# Minibinder replacements against nucleoid-associated protein WPS_00290

A lone phenylalanine, the only aromatic residue in the target sequence, sits in a loop at the binding site of nucleoid-associated protein WPS_00290. The rest of the site is mostly helical and rich in methionine and glutamine.

Target sequence: MNQAQMMQQMRKMQQEMARIQEELANTVVEGSASGGLVTVGITGEFQVKKVTIKPDAVDPDDVETLEDLLVVALNDALGKVQALSSQKMGALTGGLKIPGM

Starting design, a two-helix minibinder of 86 residues: SREEREALERLERNRERRIEQAERDEARAQYVLELMERIARESGPGSEDPWRLYHRLKRFFKRLFGTALRVLRAALALVRRALARQ

Predicted complex (target, then binder):
């Protein structure tokens, strides 16, 4: 592969990475706890867009349970975002001939 | 209870696995940057600036993966605090 072809391949990769970044910024992933009593929506760039708490999740005498539900919902959303990011990175780099990878 | 502790321990392991995956993704990104840097050093004068591409890719990877690891590590810390309360 000559120098011009190497530059073209790297430019294509940069363009795909920019497209993936925009896609992640515009994709909202939802995490939930207890069958949807608490849900959290976050983007692929980890921006929190929405938190929904059903009244059934709220007990003024037991705030710790609500806190635990929020931890679960947030972690569910974060895991899904990481899985999405890993999938996009794997697809991007899978087309490159990278020694040792 | 035992059931609650076991559920939190499963969540902890899940978060640890996701951090490990994110670290592997960051390592792959770093390897690509090192390849791009080598190409940029070996390129003579041309119609395109390989250093400009290198810096664009570096900014992209910093944005995408640096924040992800900080957030995931914070999430793991929350789970571990909950386990300590058990």
């Amino acid at each position: 592969m000559n120098q011009a072809q190497m530059m073209q391949q790297m430019r294509k990769m940069q363009q795909e990475m920019a497209r993936i970044q925009e896609e992640l910024a515009n994709t909202v992933v939802e995490g939930s706890a207890s069958g949807g009593l608490v849900t959290v929506g976050i983007t692929g760039e980890f921006q929190v867009k929405k938190v929904t708490i059903k009244p059934d999740a709220v007990d003024p005498d037991d705030v710790e349970t609500l806190e635990d539900l929020l931890v679960v919902a947030l972690n569910d959303a974060l895991g899904k975002v990481q899985a999405l990011s890993s999938q996009k990175m794997g697809a991007l780099t899978g087309g490159l001939k990278i020694p040792g990878m | 209870s035992r059931e609650e502790r076991e559920a939190l321990e499963r969540l902890e392991r899940n978060r640890e696995r996701r951090i490990e995956q994110a670290e592997r993704d960051e390592a792959r990104a770093q390897y690509v940057l090192e390849l791009m840097e080598r190409i940029a050093r070996e390129s003579g004068p041309g119609s395109e600036d390989p250093w400009r591409l290198y810096h664009r890719l570096k900014r992209f990877f910093k944005r995408l993966f640096g924040t992800a690891l900080r957030v995931l590590r914070a999430a793991l810390a929350l789970v571990r605090r909950a386990l300590a309360r058990q």

All structures and binding outcomes here come from prediction, and none has been measured. Each round makes one or more replacements in the template, the best design so far, and compares the variant with it.

## Round 1: D25S/R28M

In binder helix 1, D25 hydrogen bonds to target S86, while R28 hydrogen bonds to target T93 and lies against M101. The pair of replacements is predicted to destabilize the complex and is dropped. The variant cannot be placed reliably on the target. Serine may be too short, and methionine lacks arginine's hydrogen bond donors, so either could be responsible.

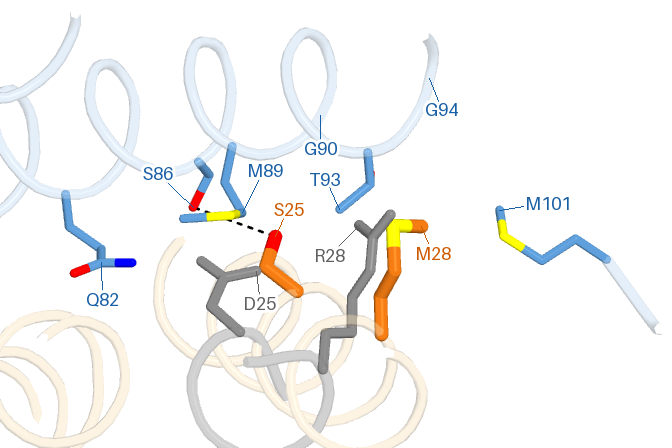
Binder D25S/R28M near target S86, T93 and M101, with old side chains gray, new ones orange and target residues blue. Here and below, any dashes link polar atoms that lie close in one sampled model; a bond that most other predictions lack is treated as absent in the text.

## Round 2: E48P

Binder E48, near the start of helix 2, has no consistent contact with the target. Predicted binding is reduced, so glutamate stays. With no dependable pose, contacts cannot explain the result, though proline may distort the backbone leading into the helix.

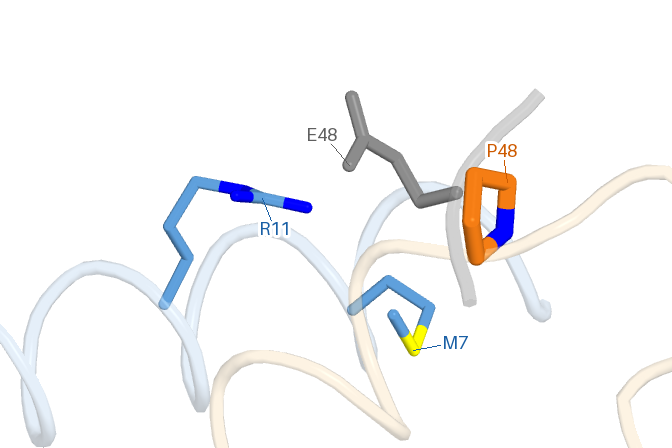
Binder E48P, laid onto the template's pose, near target M7 and R11.

## Round 3: F61Y

F61 in binder helix 2 rests against target M89. Tyrosine is predicted to destabilize the complex and is not kept. Its placement is uncertain, but the added hydroxyl probably ends up in nonpolar surroundings without a hydrogen bond partner.

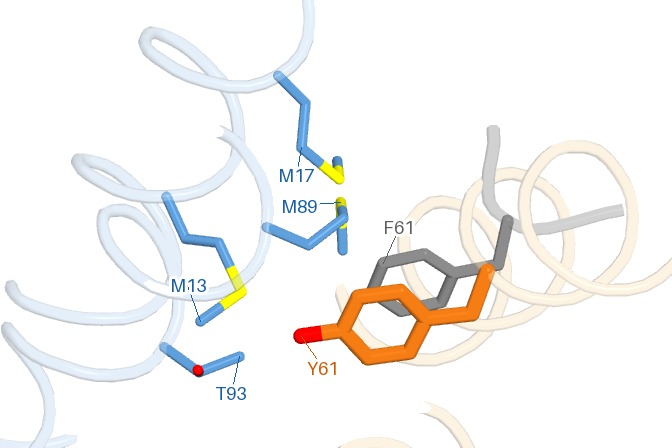
Binder F61Y among target M13, M17, M89 and T93.

## Round 4: L53I/F60R

Both positions lie in binder helix 2, where L53 touches target M7, R11 and Q14, and F60 covers target M17 and Q21. Together the replacements reduce predicted binding, and the template stands. No reliable pose emerges, and this round cannot separate the altered branching at 53 from the new charge at 60.

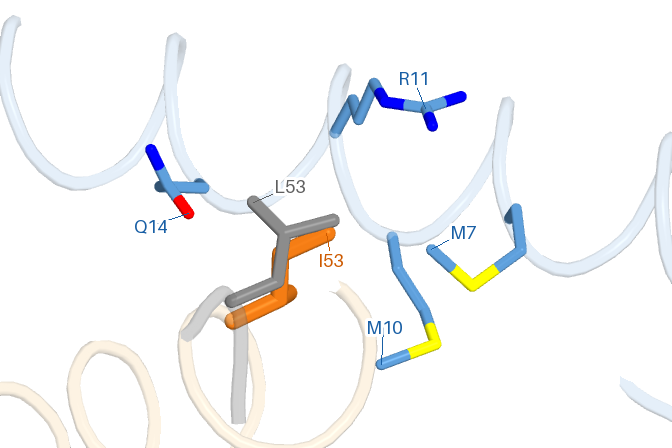
Binder L53I beside target M7, M10, R11 and Q14.

## Round 5: F60R

Here only binder F60, the ring over target M17 and Q21, is replaced. Predicted binding is greatly reduced, and phenylalanine stays. The variant has no trustworthy pose, plausibly because a charged group is a poor partner for methionine. The milder loss in round 4 suggests that L53I partly offsets the damage.

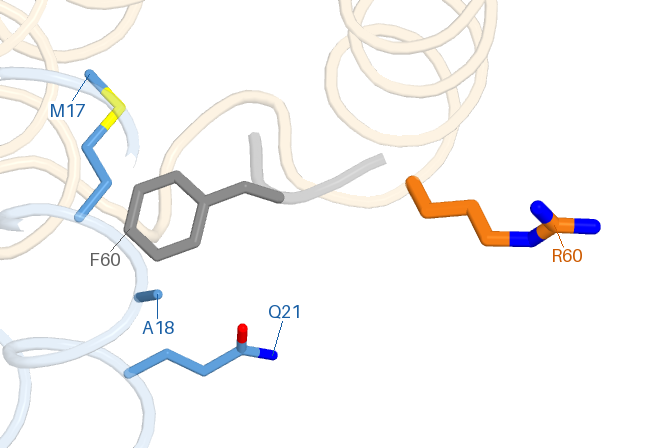
Binder F60R, laid onto the template's pose, with target M17, A18 and Q21.

## Round 6: I39W

I39, late in binder helix 1, touches target M6. With tryptophan, predicted binding is essentially unchanged, and the template is retained. The large ring spreads over target Q3, M6, M7 and M10 and hydrogen bonds to Q3. Binder S43 also bonds to target Q3, and binder D49 meets target M7. Why these added contacts bring no gain is unclear.

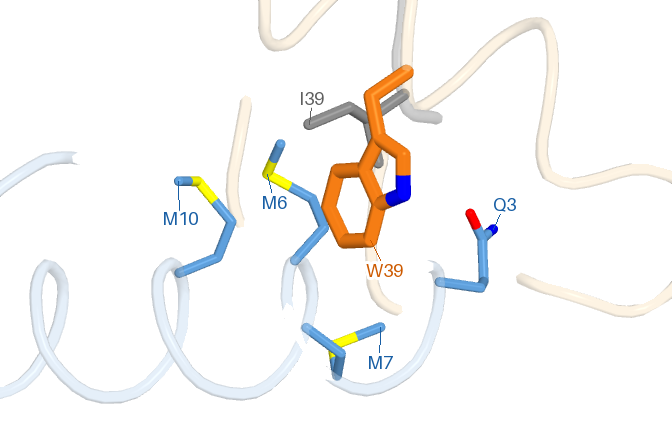
Binder I39W with target Q3, M6, M7 and M10.

## Round 7: D25N

Binder D25, the helix 1 partner of target S86, becomes its neutral amide counterpart. This is predicted to destabilize the complex, so aspartate remains. The variant's contacts cannot be assigned with confidence. Since the two side chains are similar in size, the charged carboxylate probably matters, perhaps as the stronger hydrogen bond acceptor.

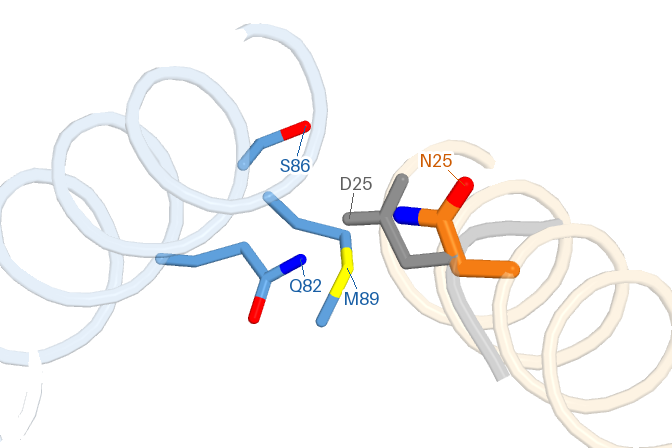
Binder D25N near target Q82, S86 and M89.

## Round 8: Y31E/F65G

Y31 in binder helix 1 lies against target I98 and M101 and hydrogen bonds to the backbone of P99. F65 in binder helix 2 contacts target M89. The combination is predicted to destabilize the complex severely and is discarded. No credible pose remains. Glutamate brings charge to a hydrophobic loop, while glycine removes a ring and tends to loosen helices, and either could account for the loss.

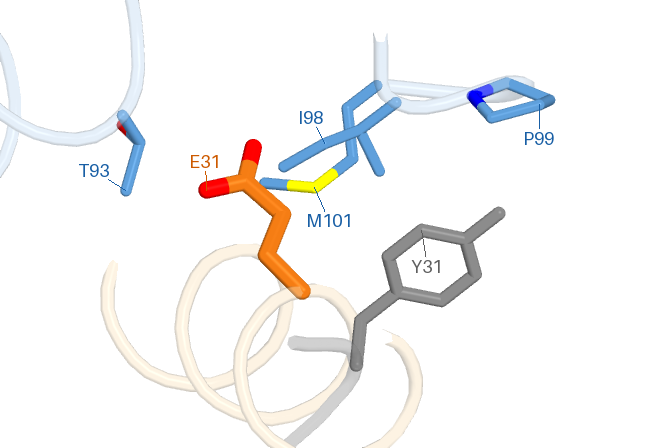
Binder Y31E, laid onto the template's pose, with target T93, I98, P99 and M101.

## Round 9: I39F/D49E

Binder I39 contacts target M6, whereas binder D49, early in helix 2, has no steady partner. Predicted binding is improved, and the variant becomes the template. F39 covers target Q3, M6, M7 and M10, and E49 touches target M7 and forms a salt bridge with R11. Elsewhere, binder F61 gains target L92, and binder Y31 loses its bond to target P99. Tryptophan covers the same patch without benefit, which hints that glutamate's longer reach matters, but neither replacement is tested alone.

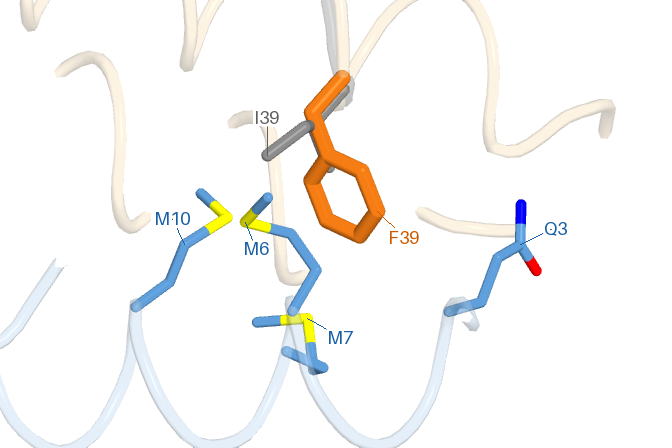
Binder I39F with target Q3, M6, M7 and M10.

## Round 10: D25A

In the new template, binder D25 still hydrogen bonds to target S86. Alanine reduces predicted binding and is set aside. It makes no lasting contact with the target. Taken with the serine and asparagine variants, this suggests that the position needs both aspartate's reach and its charge.

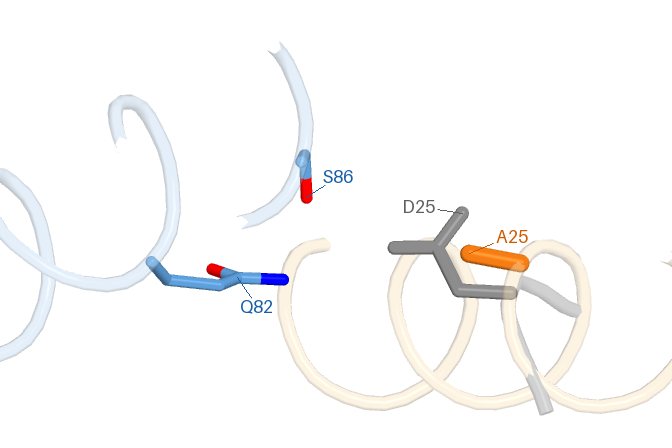
Binder D25A near target Q82 and S86.

## Round 11: R13A/Q30F

Neither R13 nor Q30, both in binder helix 1, steadily touches the target. Predicted binding is about unchanged, and the pair is not carried forward. The new side chains also stay clear of the target, which likely explains the tolerance. Contacts gained elsewhere, binder R28 with target T93 and binder S43 with target Q3, make no evident difference.

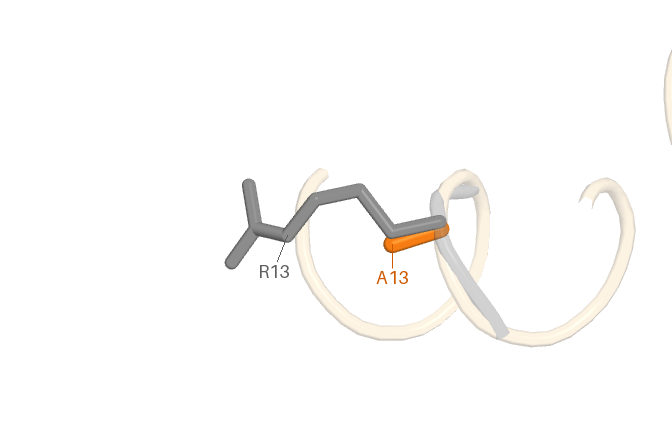
Binder R13A, with the old binder laid onto the new pose and no target residue close enough to draw.

## Round 12: F60V/A75Y

In binder helix 2, F60 sits on target M17 and Q21, and A75 only grazes target N75 and L78. The replacements are predicted to destabilize the complex, leaving the template as it is. The pose is unresolved. Valine may be too small to stand in for the ring, in keeping with the loss on removing it in round 5, but tyrosine could also crowd the interface.

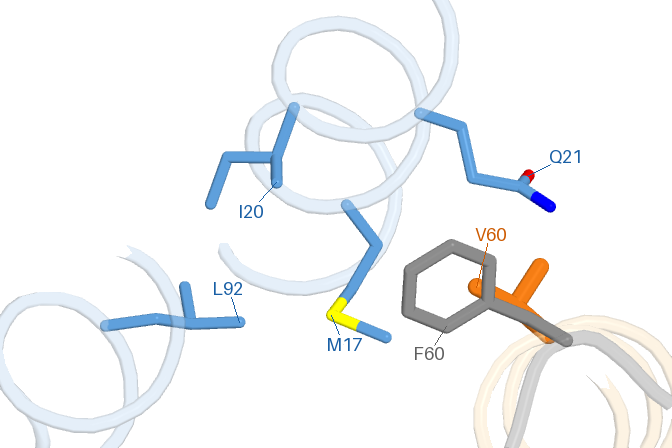
Binder F60V with target M17, I20, Q21 and L92.

## Round 13: R15A

R15 in binder helix 1 lies against target N75 and hydrogen bonds to its side chain and backbone. With alanine, predicted binding is greatly improved, and the replacement enters the template. A15 hardly reaches target N75, but binder R18 and Q21 now meet target Q82, and binder R28 settles against target T93. The bulky arginine may have held the helix away from a better fit, at a cost its hydrogen bonds did not repay.

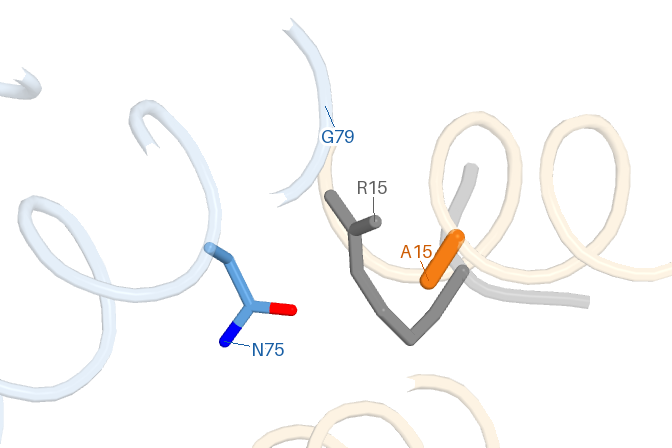
Binder R15A beside target N75 and G79.

## Round 14: L53I

Binder L53 in helix 2 now contacts target M7, M10, R11 and Q14. Isoleucine on its own is predicted to stabilize the complex and is adopted. It gives up target M7 and keeps the others, while binder M36, E49 and P50 gain packing against target M13, R11 and M10, respectively. Branching closer to the backbone may let these neighbors draw in. The loss in round 4 therefore points to F60R.

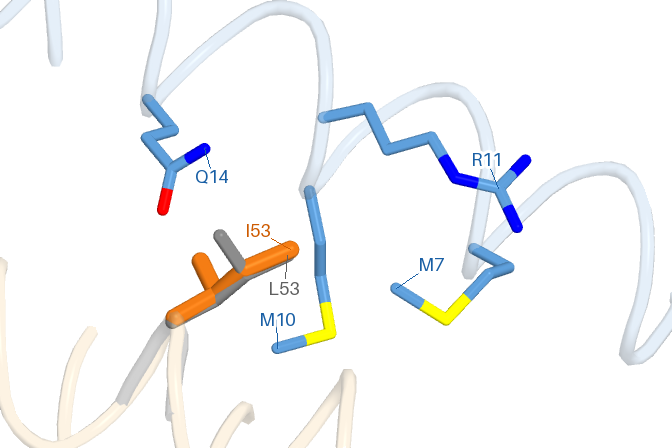
Binder L53I among target M7, M10, R11 and Q14.

## Round 15: R18N/L64H

R18 in binder helix 1 hydrogen bonds to the backbone of target N75 and touches G79 and Q82. L64 in binder helix 2 rests on target M89. Predicted binding is improved, and both replacements join the template. N18 retains only target Q82, while H64 keeps target M89 and adds a hydrogen bond to S85. Binder F60 also gains target L92, and binder F61 gains target T93. The benefit could come from the new polar bond, from shortening another arginine, or both.

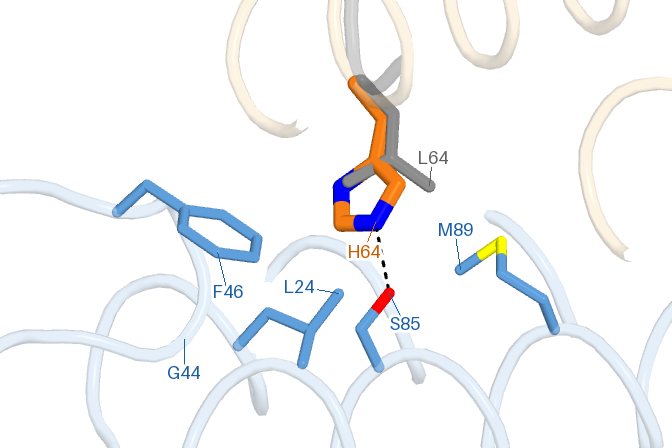
Binder L64H with target L24, G44, F46, S85 and M89.

## Round 16: A29S/Y31V

In binder helix 1, A29 brushes target T93, and Y31 lies against target I98 and M101. The pair leaves predicted binding roughly unchanged and is not adopted. S29 remains at the edge of target T93, and V31 only skims target I98. Binder L35 gains target P99, and binder E4 comes near the like charge of target D68. The tyrosine ring seems dispensable here, so the loss in round 8 may reflect the added charge or F65G.

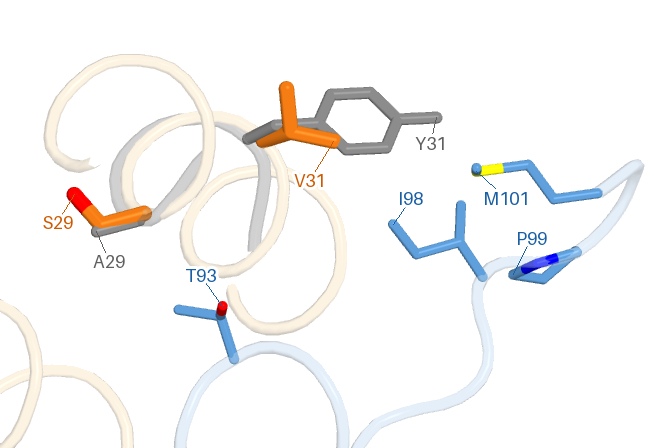
Binder A29S/Y31V near target T93, I98, P99 and M101.

## What the target favors

The best design is the round 15 variant, R15A/R18N/I39F/D49E/L53I/L64H relative to the start. Its predicted binding is greatly improved, and its interface is modelled with confidence.

Final sequence: SREEREALERLERNAERNIEQAERDEARAQYVLELMERFARESGPGSEEPWRIYHRLKRFFKRHFGTALRVLRAALALVRRALARQ

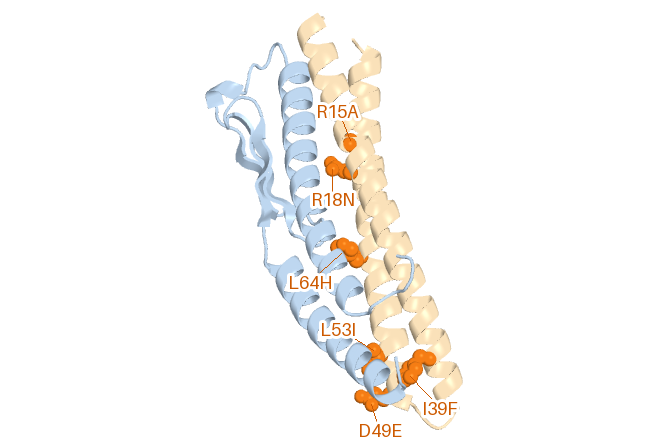
The whole final complex, with the target pale blue, the binder pale orange and side chains that differ from the start as orange spheres.

The predictions favor a hydrophobic binder face against the target's methionines: phenylalanines at 60 and 61 for the patch formed by target M17, M89 and L92, and isoleucine at 53 near target M10. Binder F39 covers target M6 and M7, and binder F65 meets target M89, though neither is assessed alone. Binder A68, V71 and L72 surround target F46 and remain untested.

Among polar contacts, the predictions favor aspartate at binder position 25, facing target S86. Glutamate at 49 for target R11 and histidine at 64 for target S85 each belong to a favorable pair of replacements. Near target N75 and Q82, a small side chain is preferred at binder position 15, and possibly at 18.

The predictions argue against arginine at binder position 60, a hydroxyl on the ring at 61, proline at 48, loss of the carboxylate at 25, and the pairs Y31E/F65G and F60V/A75Y.